Editing a minibinder against an N-acetyltransferase domain-containing protein

The target was an N-acetyltransferase domain-containing protein.

Target sequence: MNLSCLQKTIDNMIQIKNSTKQDIKEIFRLYEIATGFQKTRYTVHWPIFDRGLVENEIDENRQWKIEMDGKTACIFATTFDDPKIWEERNEDAAIYIHRIATNPDFRGQNLVAEIVKWAKVYAAEHKKEYIRMDTVGENTKLIAYYGKCGFDYLGPLTLKDTEGLPAHYNNATVSLFEISLKSNR

Starting binder sequence: MEDDDDDDMTEADLEAYFRIFRNFYEKNPEEREVTLASLRRFYEEYKDEMSPELAEKIREFIQ

Modelled complex:
Amino acid sequence: MNLSCLQKTIDNMIQIKNSTKQDIKEIFRLYEIATGFQKTRYTVHWPIFDRGLVENEIDENRQWKIEMDGKTACIFATTFDDPKIWEERNEDAAIYIHRIATNPDFRGQNLVAEIVKWAKVYAAEHKKEYIRMDTVGENTKLIAYYGKCGFDYLGPLTLKDTEGLPAHYNNATVSLFEISLKSNR
Amino acid sequence: MEDDDDDDMTEADLEAYFRIFRNFYEKNPEEREVTLASLRRFYEEYKDEMSPELAEKIREFIQ
Repeated sequence: MNLSCLQKTIDNMIQIKNSTKQDIKEIFRLYEIATGFQKTRYTVHWPIFDRGLVENEIDENRQWKIEMDGKTACIFATTFDDPKIWEERNEDAAIYIHRIATNPDFRGQNLVAEIVKWAKVYAAEHKKEYIRMDTVGENTKLIAYYGKCGFDYLGPLTLKDTEGLPAHYNNATVSLFEISLKSNR
Repeated sequence: MEDDDDDDMTEADLEAYFRIFRNFYEKNPEEREVTLASLRRFYEEYKDEMSPELAEKIREFIQ
């Protein structure tokens, strides 16, 4: 293997960029696959998400894709605000990551860890001090995985007001996860 | 939601889970009973998949 060949392989490994309107069909295909997987493994699964939600995220540069070898390997969404779930903690300067869905052809490649590496840079650019995620329920394997990615667990939370949240939050306990980016920790 | 299809937990995965819940237990006195219940379920489900050393650590903690 020569140096030029190795460098080309490294350059094509992972690219994280905003989704476009041309990606919408692939986004919903990956949501359907992820939801189907959830139905076989967990008591709680995602609803069918509104297309307008994803269109707004694209327009606002909050929908993202991981590309590997010209294919979509993973998708996720970001926001700087999540008051329904994070309540008083929403006053903190944070990035919230939602709806991580991995293309089955790219499973086992530790892509959440790649999202975290990306999110640390993105947070610094936007002067944010936290990276946050939530999950519904107490999913042992997911909690372990997020712990390995550097997240702290902030406990189970019973939501006070689920109006306007996707249906899978109804009567649910939510697991909260956070990475603090404050330098003097 | 993470959709990684690896059903097996590695030793590192099991240690990460224990560490997270032990930290939560230590920081949250009012949640200790619930946290121990979660750790006991975790131990019973995964004890045969852990090293003996990790299993002993968890067993001693949840007694």

Every structure here was predicted, and every effect on binding was computed from those models rather than measured.

Trial 1. Y17R replaced a tyrosine in the binder's first helix that lay against target T140, I143 and A144. Predicted affinity following the edit turned out lower, and the starting design remained the parent sequence. The variant could not be placed reliably on the target. A flexible, charged arginine was probably a poor substitute for tyrosine on this largely nonpolar patch.

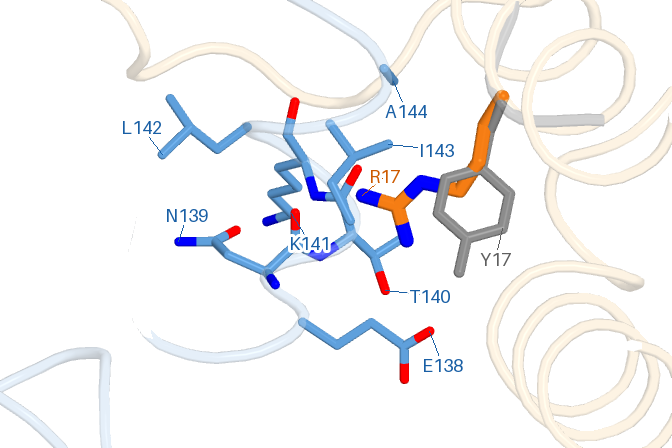
Y17R overlaid on the earlier pose, with the old side chain gray, the new one orange, and target residues including T140, I143 and A144 blue. Here and below, any dashes link polar atoms that lie close in one sampled model; the text goes by what most predictions agree on, which may be fewer bonds.

Trial 2. E2F, D7S, Y17M and R41W came together. Binder E2 had touched target V112 and Y145, D7 had a backbone hydrogen bond to target K141, Y17 covered its patch, and binder R41 formed a salt bridge with target E138. The set was predicted to be detrimental to binding and was dropped. No dependable pose emerged; losing Y17 may have contributed, but the four effects could not be separated.

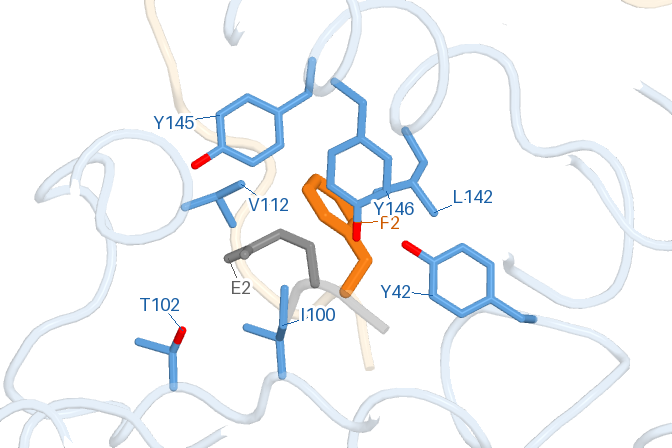
E2F, shown with target V112, L142 and Y145.

Trial 3. M1N changed the first residue of the binder's N-terminal loop, which rested on target Q38, Y42 and W46, while A12E changed a first-helix alanine that grazed target K148. My read of the prediction was a probable gain in affinity, and both edits entered the parent sequence. N1 made only glancing contacts, whereas E12 settled against target K148. An acid beside that lysine seemed the likelier source of the gain, though neither edit was tested alone.

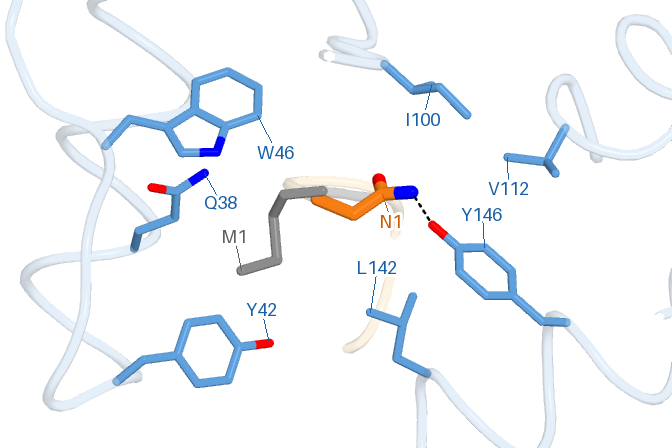
M1N, shown with target Q38, Y42, W46 and I100.

Trial 4. N1M and E12A reversed those edits, alongside E2T and F24H. Binder N1 had been loosely engaged, E12 touched target K148, E2 touched target F37, and F24 lay along target Y153, L154 and G155. The combination was a predicted loss for binding and was not kept. M1 and T2 both found contacts around target I100, and H24 kept the phenylalanine's partners, but A12 had no stable partner. Either the missing glutamate or the more polar ring at 24 could have been responsible.

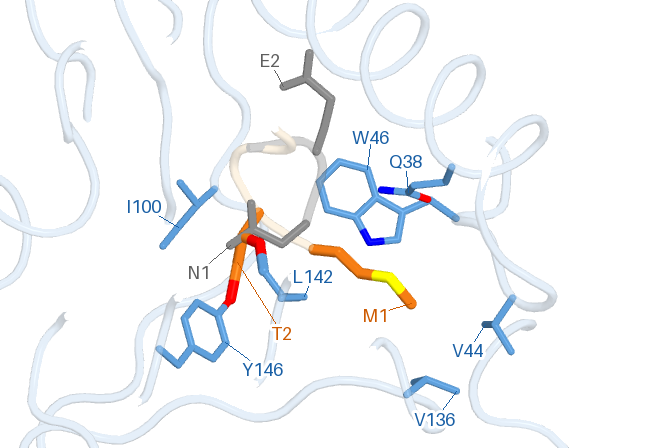
N1M and E2T, shown with target W46, I100, V136 and L142.

Trial 5. D5G and E12R replaced binder acids that sat against target K141 and K148, respectively. In the model, this variant engaged the target far less strongly than the parent sequence did, and it was discarded. Its placement was too uncertain to read contacts from. I suspected repulsion between the arginine and target K148, perhaps compounded by a floppier loop with glycine.

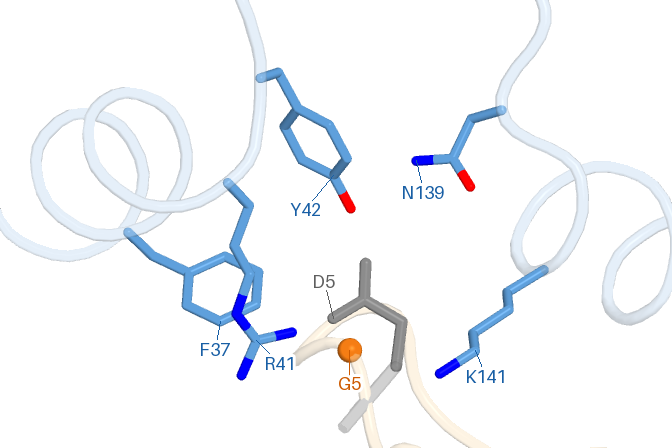
D5G, shown with target Y42, N139 and K141.

Trial 6. N1S and D6S altered two lightly engaged loop residues: N1 brushed target Q38, I100, V112 and L142, and D6 brushed target K141. The variant roughly kept its predicted affinity, so the parent sequence stood. S1 only skimmed target L142, and S6 made a backbone hydrogen bond to target K141. Such a bond in a mobile loop may do little more than replace one to water.

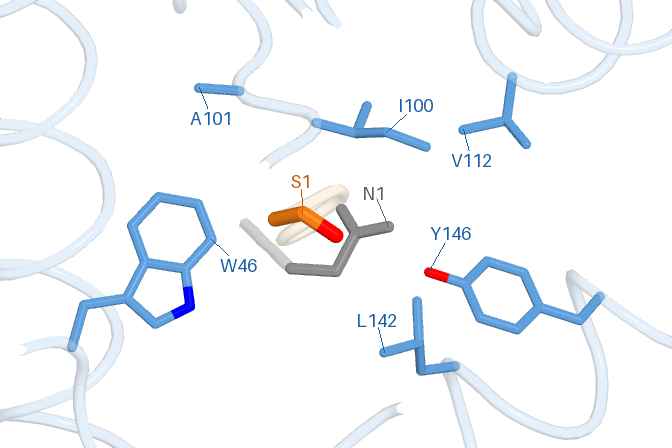
N1S, shown with target I100, V112 and L142.

Trial 7. D13E lengthened a first-helix acid that already formed a salt bridge with target K148. Computed affinity turned out higher, and the edit was carried forward. E13 kept the bridge and also packed against the lysine, while binder A16 gained contact with target G147. The extra methylene probably allowed a closer fit, enough to outweigh the loss of the bridge between binder R41 and target E138.

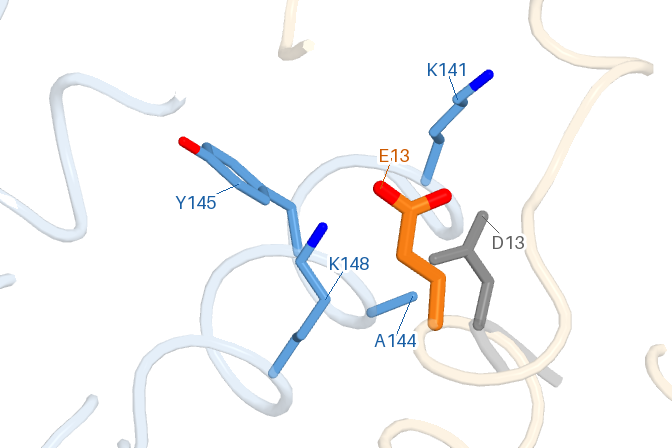
D13E, shown with target A144, Y145 and K148.

Trial 8. Y17F removed the hydroxyl from the ring lying on target T140, I143 and A144, and F24I replaced the ring lying along target Y153 to G155. Applied to this binder, the pair was predicted to be highly detrimental to binding and was dropped. There was no trustworthy pose to inspect. The hydroxyl may have mattered, or a branched isoleucine may have covered the target strand poorly.

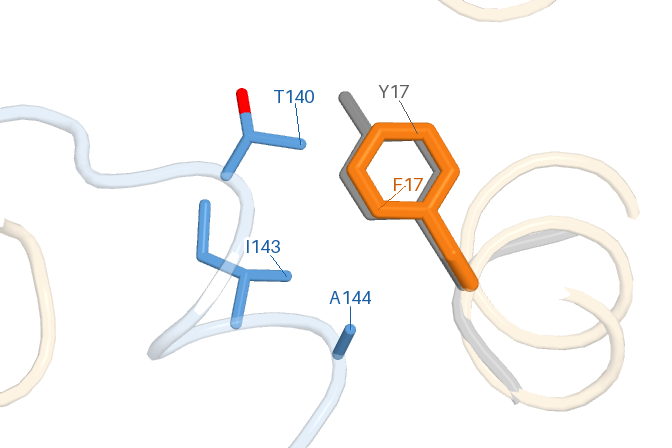
Y17F overlaid on the earlier pose, with target T140, I143 and A144.

Trial 9. The edits were N1S, D4Y, T10D and A16M. Binder N1 and D4 had grazed target R107 and K141, respectively, T10 had no regular partner, and A16 sat against target G147 and K148. I read the prediction as a probable large loss in affinity, and none was kept. Y4 packed on target K141, L142 and Y145, and M16 reached target A144. However, binder Y17 lost that same alanine, and binder R19 lost its hydrogen bond to the target G147 backbone. The bulkier methionine may have wedged the helices apart.

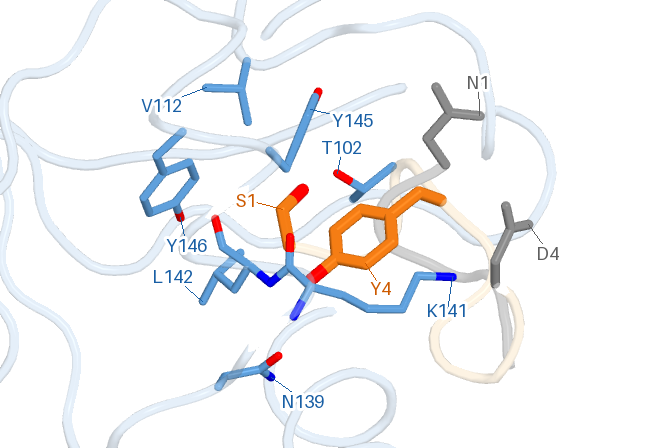
N1S and D4Y, with the old binder overlaid on the new pose, beside target K141, L142 and Y145.

Trial 10. D5Y replaced a loop residue with a backbone hydrogen bond to target K141, and V34H changed a second-helix residue with no persistent target contact. The pair was a predicted gain for binding and joined the parent sequence. Y5 hydrogen-bonded to target Y42 and lay against target K141 and L142, while binder S38 gained a hydrogen bond to target E138. H34 found no steady partner, so the tyrosine's added packing was the more plausible, though unproven, explanation.

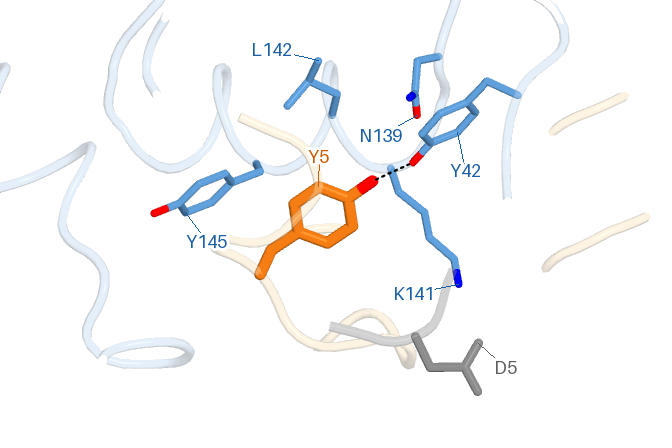
D5Y, with the old binder overlaid on the new pose, beside target Y42, K141 and L142.

Trial 11. E2D, Y5E, A16K and F21M were combined. Binder E2 and Y5 had both contacted target Y42 and L142, A16 met target G147 and K148, and F21 lay on target E138, I143 and Y153. The modelled variant engaged the target much less strongly than the parent sequence did and was set aside. D2 and E5 found polar partners, but K16 held no stable contact and M21 moved to target P156. Binder E12 and Y17 also lost target K148 and A144, respectively, suggesting that the first helix had slipped.

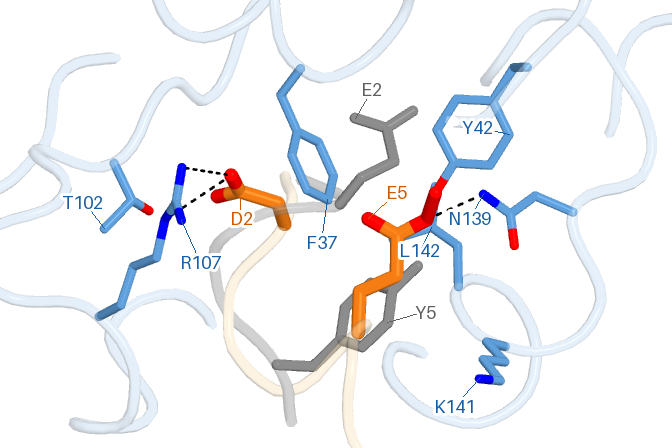
E2D and Y5E, shown with target F37, Y42, R107 and N139.

Trial 12. D3P changed a loop residue touching target F37, and I20Y enlarged a first-helix residue nestled against target I143, G147 and Y153. The variant lost a great deal of predicted affinity and was not retained. No convincing bound arrangement was found. Tyrosine may have been too large for the isoleucine's space, although proline could also have distorted the loop.

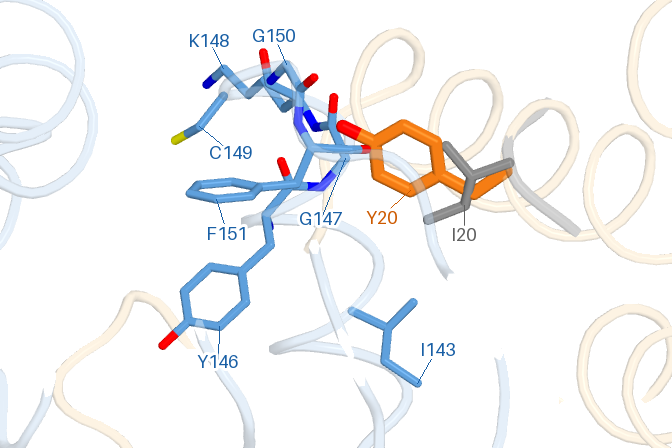
I20Y overlaid on the earlier pose, with target I143, Y146, G147 and F151.

Trial 13. E13R reversed the charge that paired with target K148, and F21L removed the ring on target E138, I143 and Y153. Predicted affinity turned out essentially unchanged, and the parent sequence stayed. R13 hydrogen-bonded to target N110 and stretched along target A144, Y145 and K148, while L21 retained only target Y153. Binder D7, S38 and Y46 also lost contacts. The arginine's reach may have offset these losses, which would make the salt bridge replaceable.

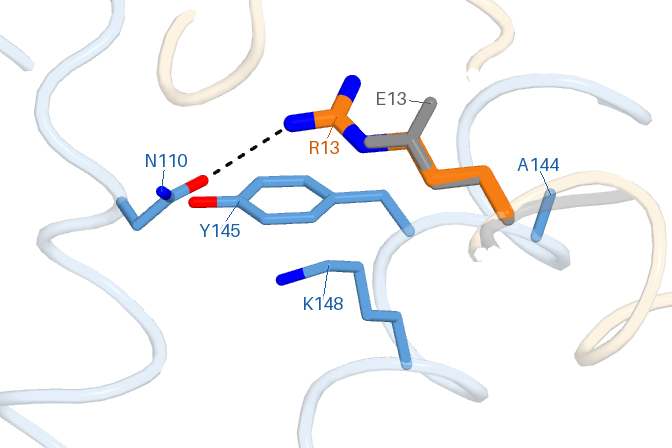
E13R, shown with target N110, A144, Y145 and K148.

Trial 14. D4Y alone replaced a loop aspartate that hydrogen-bonded to target T102 and Y145. It was predicted to be about neutral for binding and was not adopted here. Y4 lay against target P104 and R107 instead, apparently trading hydrogen bonds for packing of similar worth.

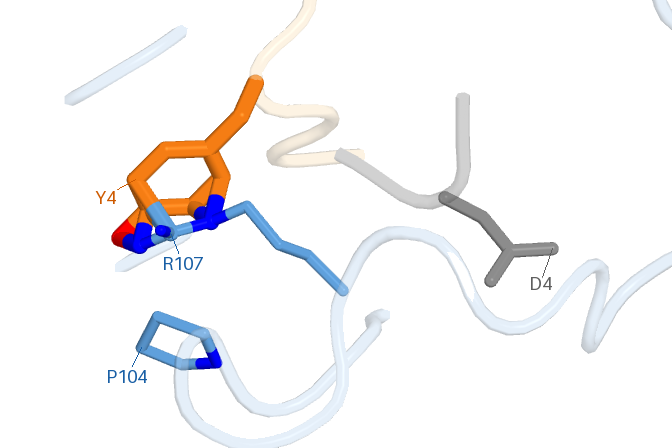
D4Y, with the old binder overlaid on the new pose, beside target P104 and R107.

Trial 15. E2D, D4Y, F21Y and A37G came as a set. Binder E2 had touched target Y42 and L142, D4 bonded to target T102 and Y145, F21 lay on target E138, I143 and Y153, and A37 had no lasting contact. My read of the models was a probable gain in affinity, and all four entered the parent sequence. D2 now met target I100, Y4 met target F37, and G37 stayed unengaged. Y21 kept the packing on target I143 and Y153 and added a hydrogen bond to target E138. A hydroxyl beside that carboxylate was an attractive explanation, but it was not isolated.

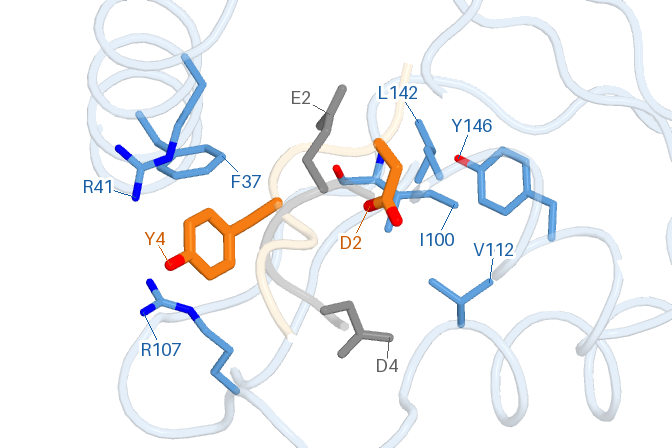
E2D and D4Y, with the old binder overlaid on the new pose, beside target F37 and I100.

Trial 16. N1M, D2E, Y5D and Y21F restored four starting residues. Binder N1 had made only faint contacts, D2 touched target I100, Y5 lay on target K141 and Y145, and Y21 bonded to target E138. The reversion was a computed loss for binding and was dropped. M1 and E2 scarcely reached the target, D5 shifted to target F37, and F21 kept its packing without the hydrogen bond. This was consistent with one or both tyrosines contributing.

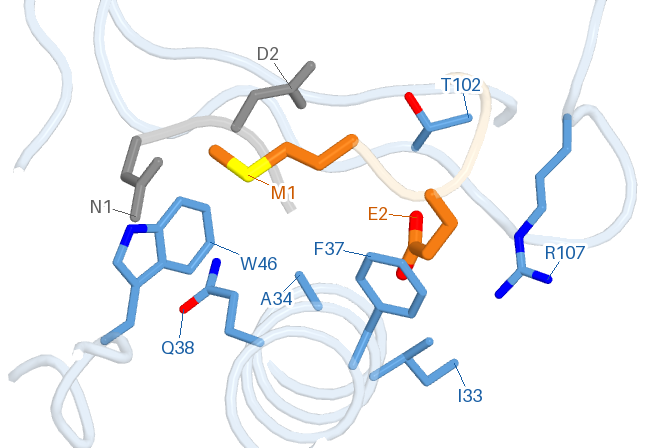
N1M and D2E, with the old binder overlaid on the new pose, beside target F37, Q38, W46 and T102.

Trial 17. Y17S put a small polar side chain in place of the ring on target T140, I143 and A144. The variant was predicted to engage the target far less strongly than the parent sequence did, and it was rejected. Its position on the target was unresolved. Serine presumably left the patch uncovered, and a hydroxyl without the ring was not enough.

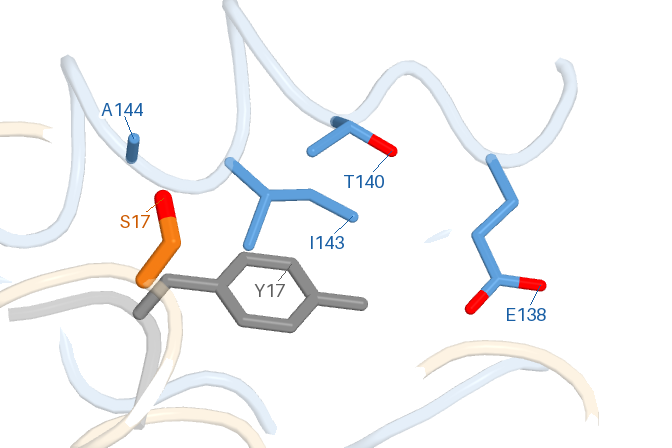
Y17S, shown with target E138, T140, I143 and A144.

The best design was the one from trial 15, with far better predicted binding than the start and a confidently modelled interface. It carried M1N, E2D, D4Y, D5Y, A12E, D13E, F21Y, V34H and A37G.

Final binder sequence: NDDYYDDDMTEEELEAYFRIYRNFYEKNPEEREHTLGSLRRFYEEYKDEMSPELAEKIREFIQ

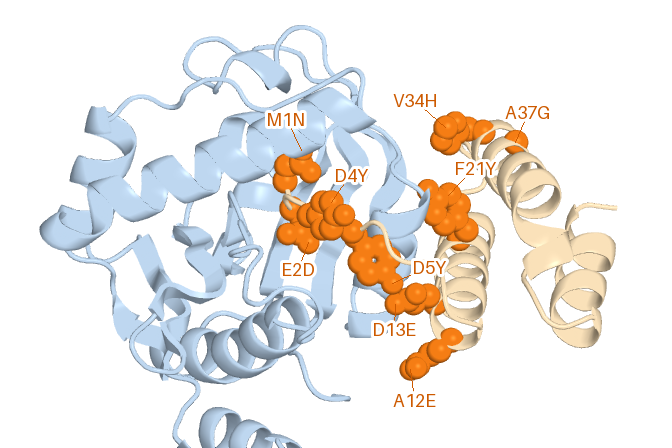
The final complex, with the target pale blue, the binder pale orange, and side chains that differ from the start as orange spheres.

The predictions favored a binder whose first helix lay closely along the target helix from T140 to K148 and the strand from Y153 to P156. That meant tyrosine at binder position 17, a small alanine at 16, isoleucine at 20 and phenylalanine at 24. Around this core, they favored tyrosine at 21 to pair with target E138, and glutamates at 12 and 13 beside target K148, although arginine at 13 was tolerated alongside F21L. Binder R19 and S38 supplied hydrogen bonds, and binder F42 and Y46 covered target T140, but these four were never edited.

The binder's N-terminal loop changed partners from model to model, so its contacts deserved less trust, with tyrosine at 5 its most plausible preference. The clearest thing to avoid was replacing binder Y17. Bulk at 16 or 20, a positive charge at 12 and substitution of F24 also appeared only in designs with weaker predicted binding, though always in the company of other edits.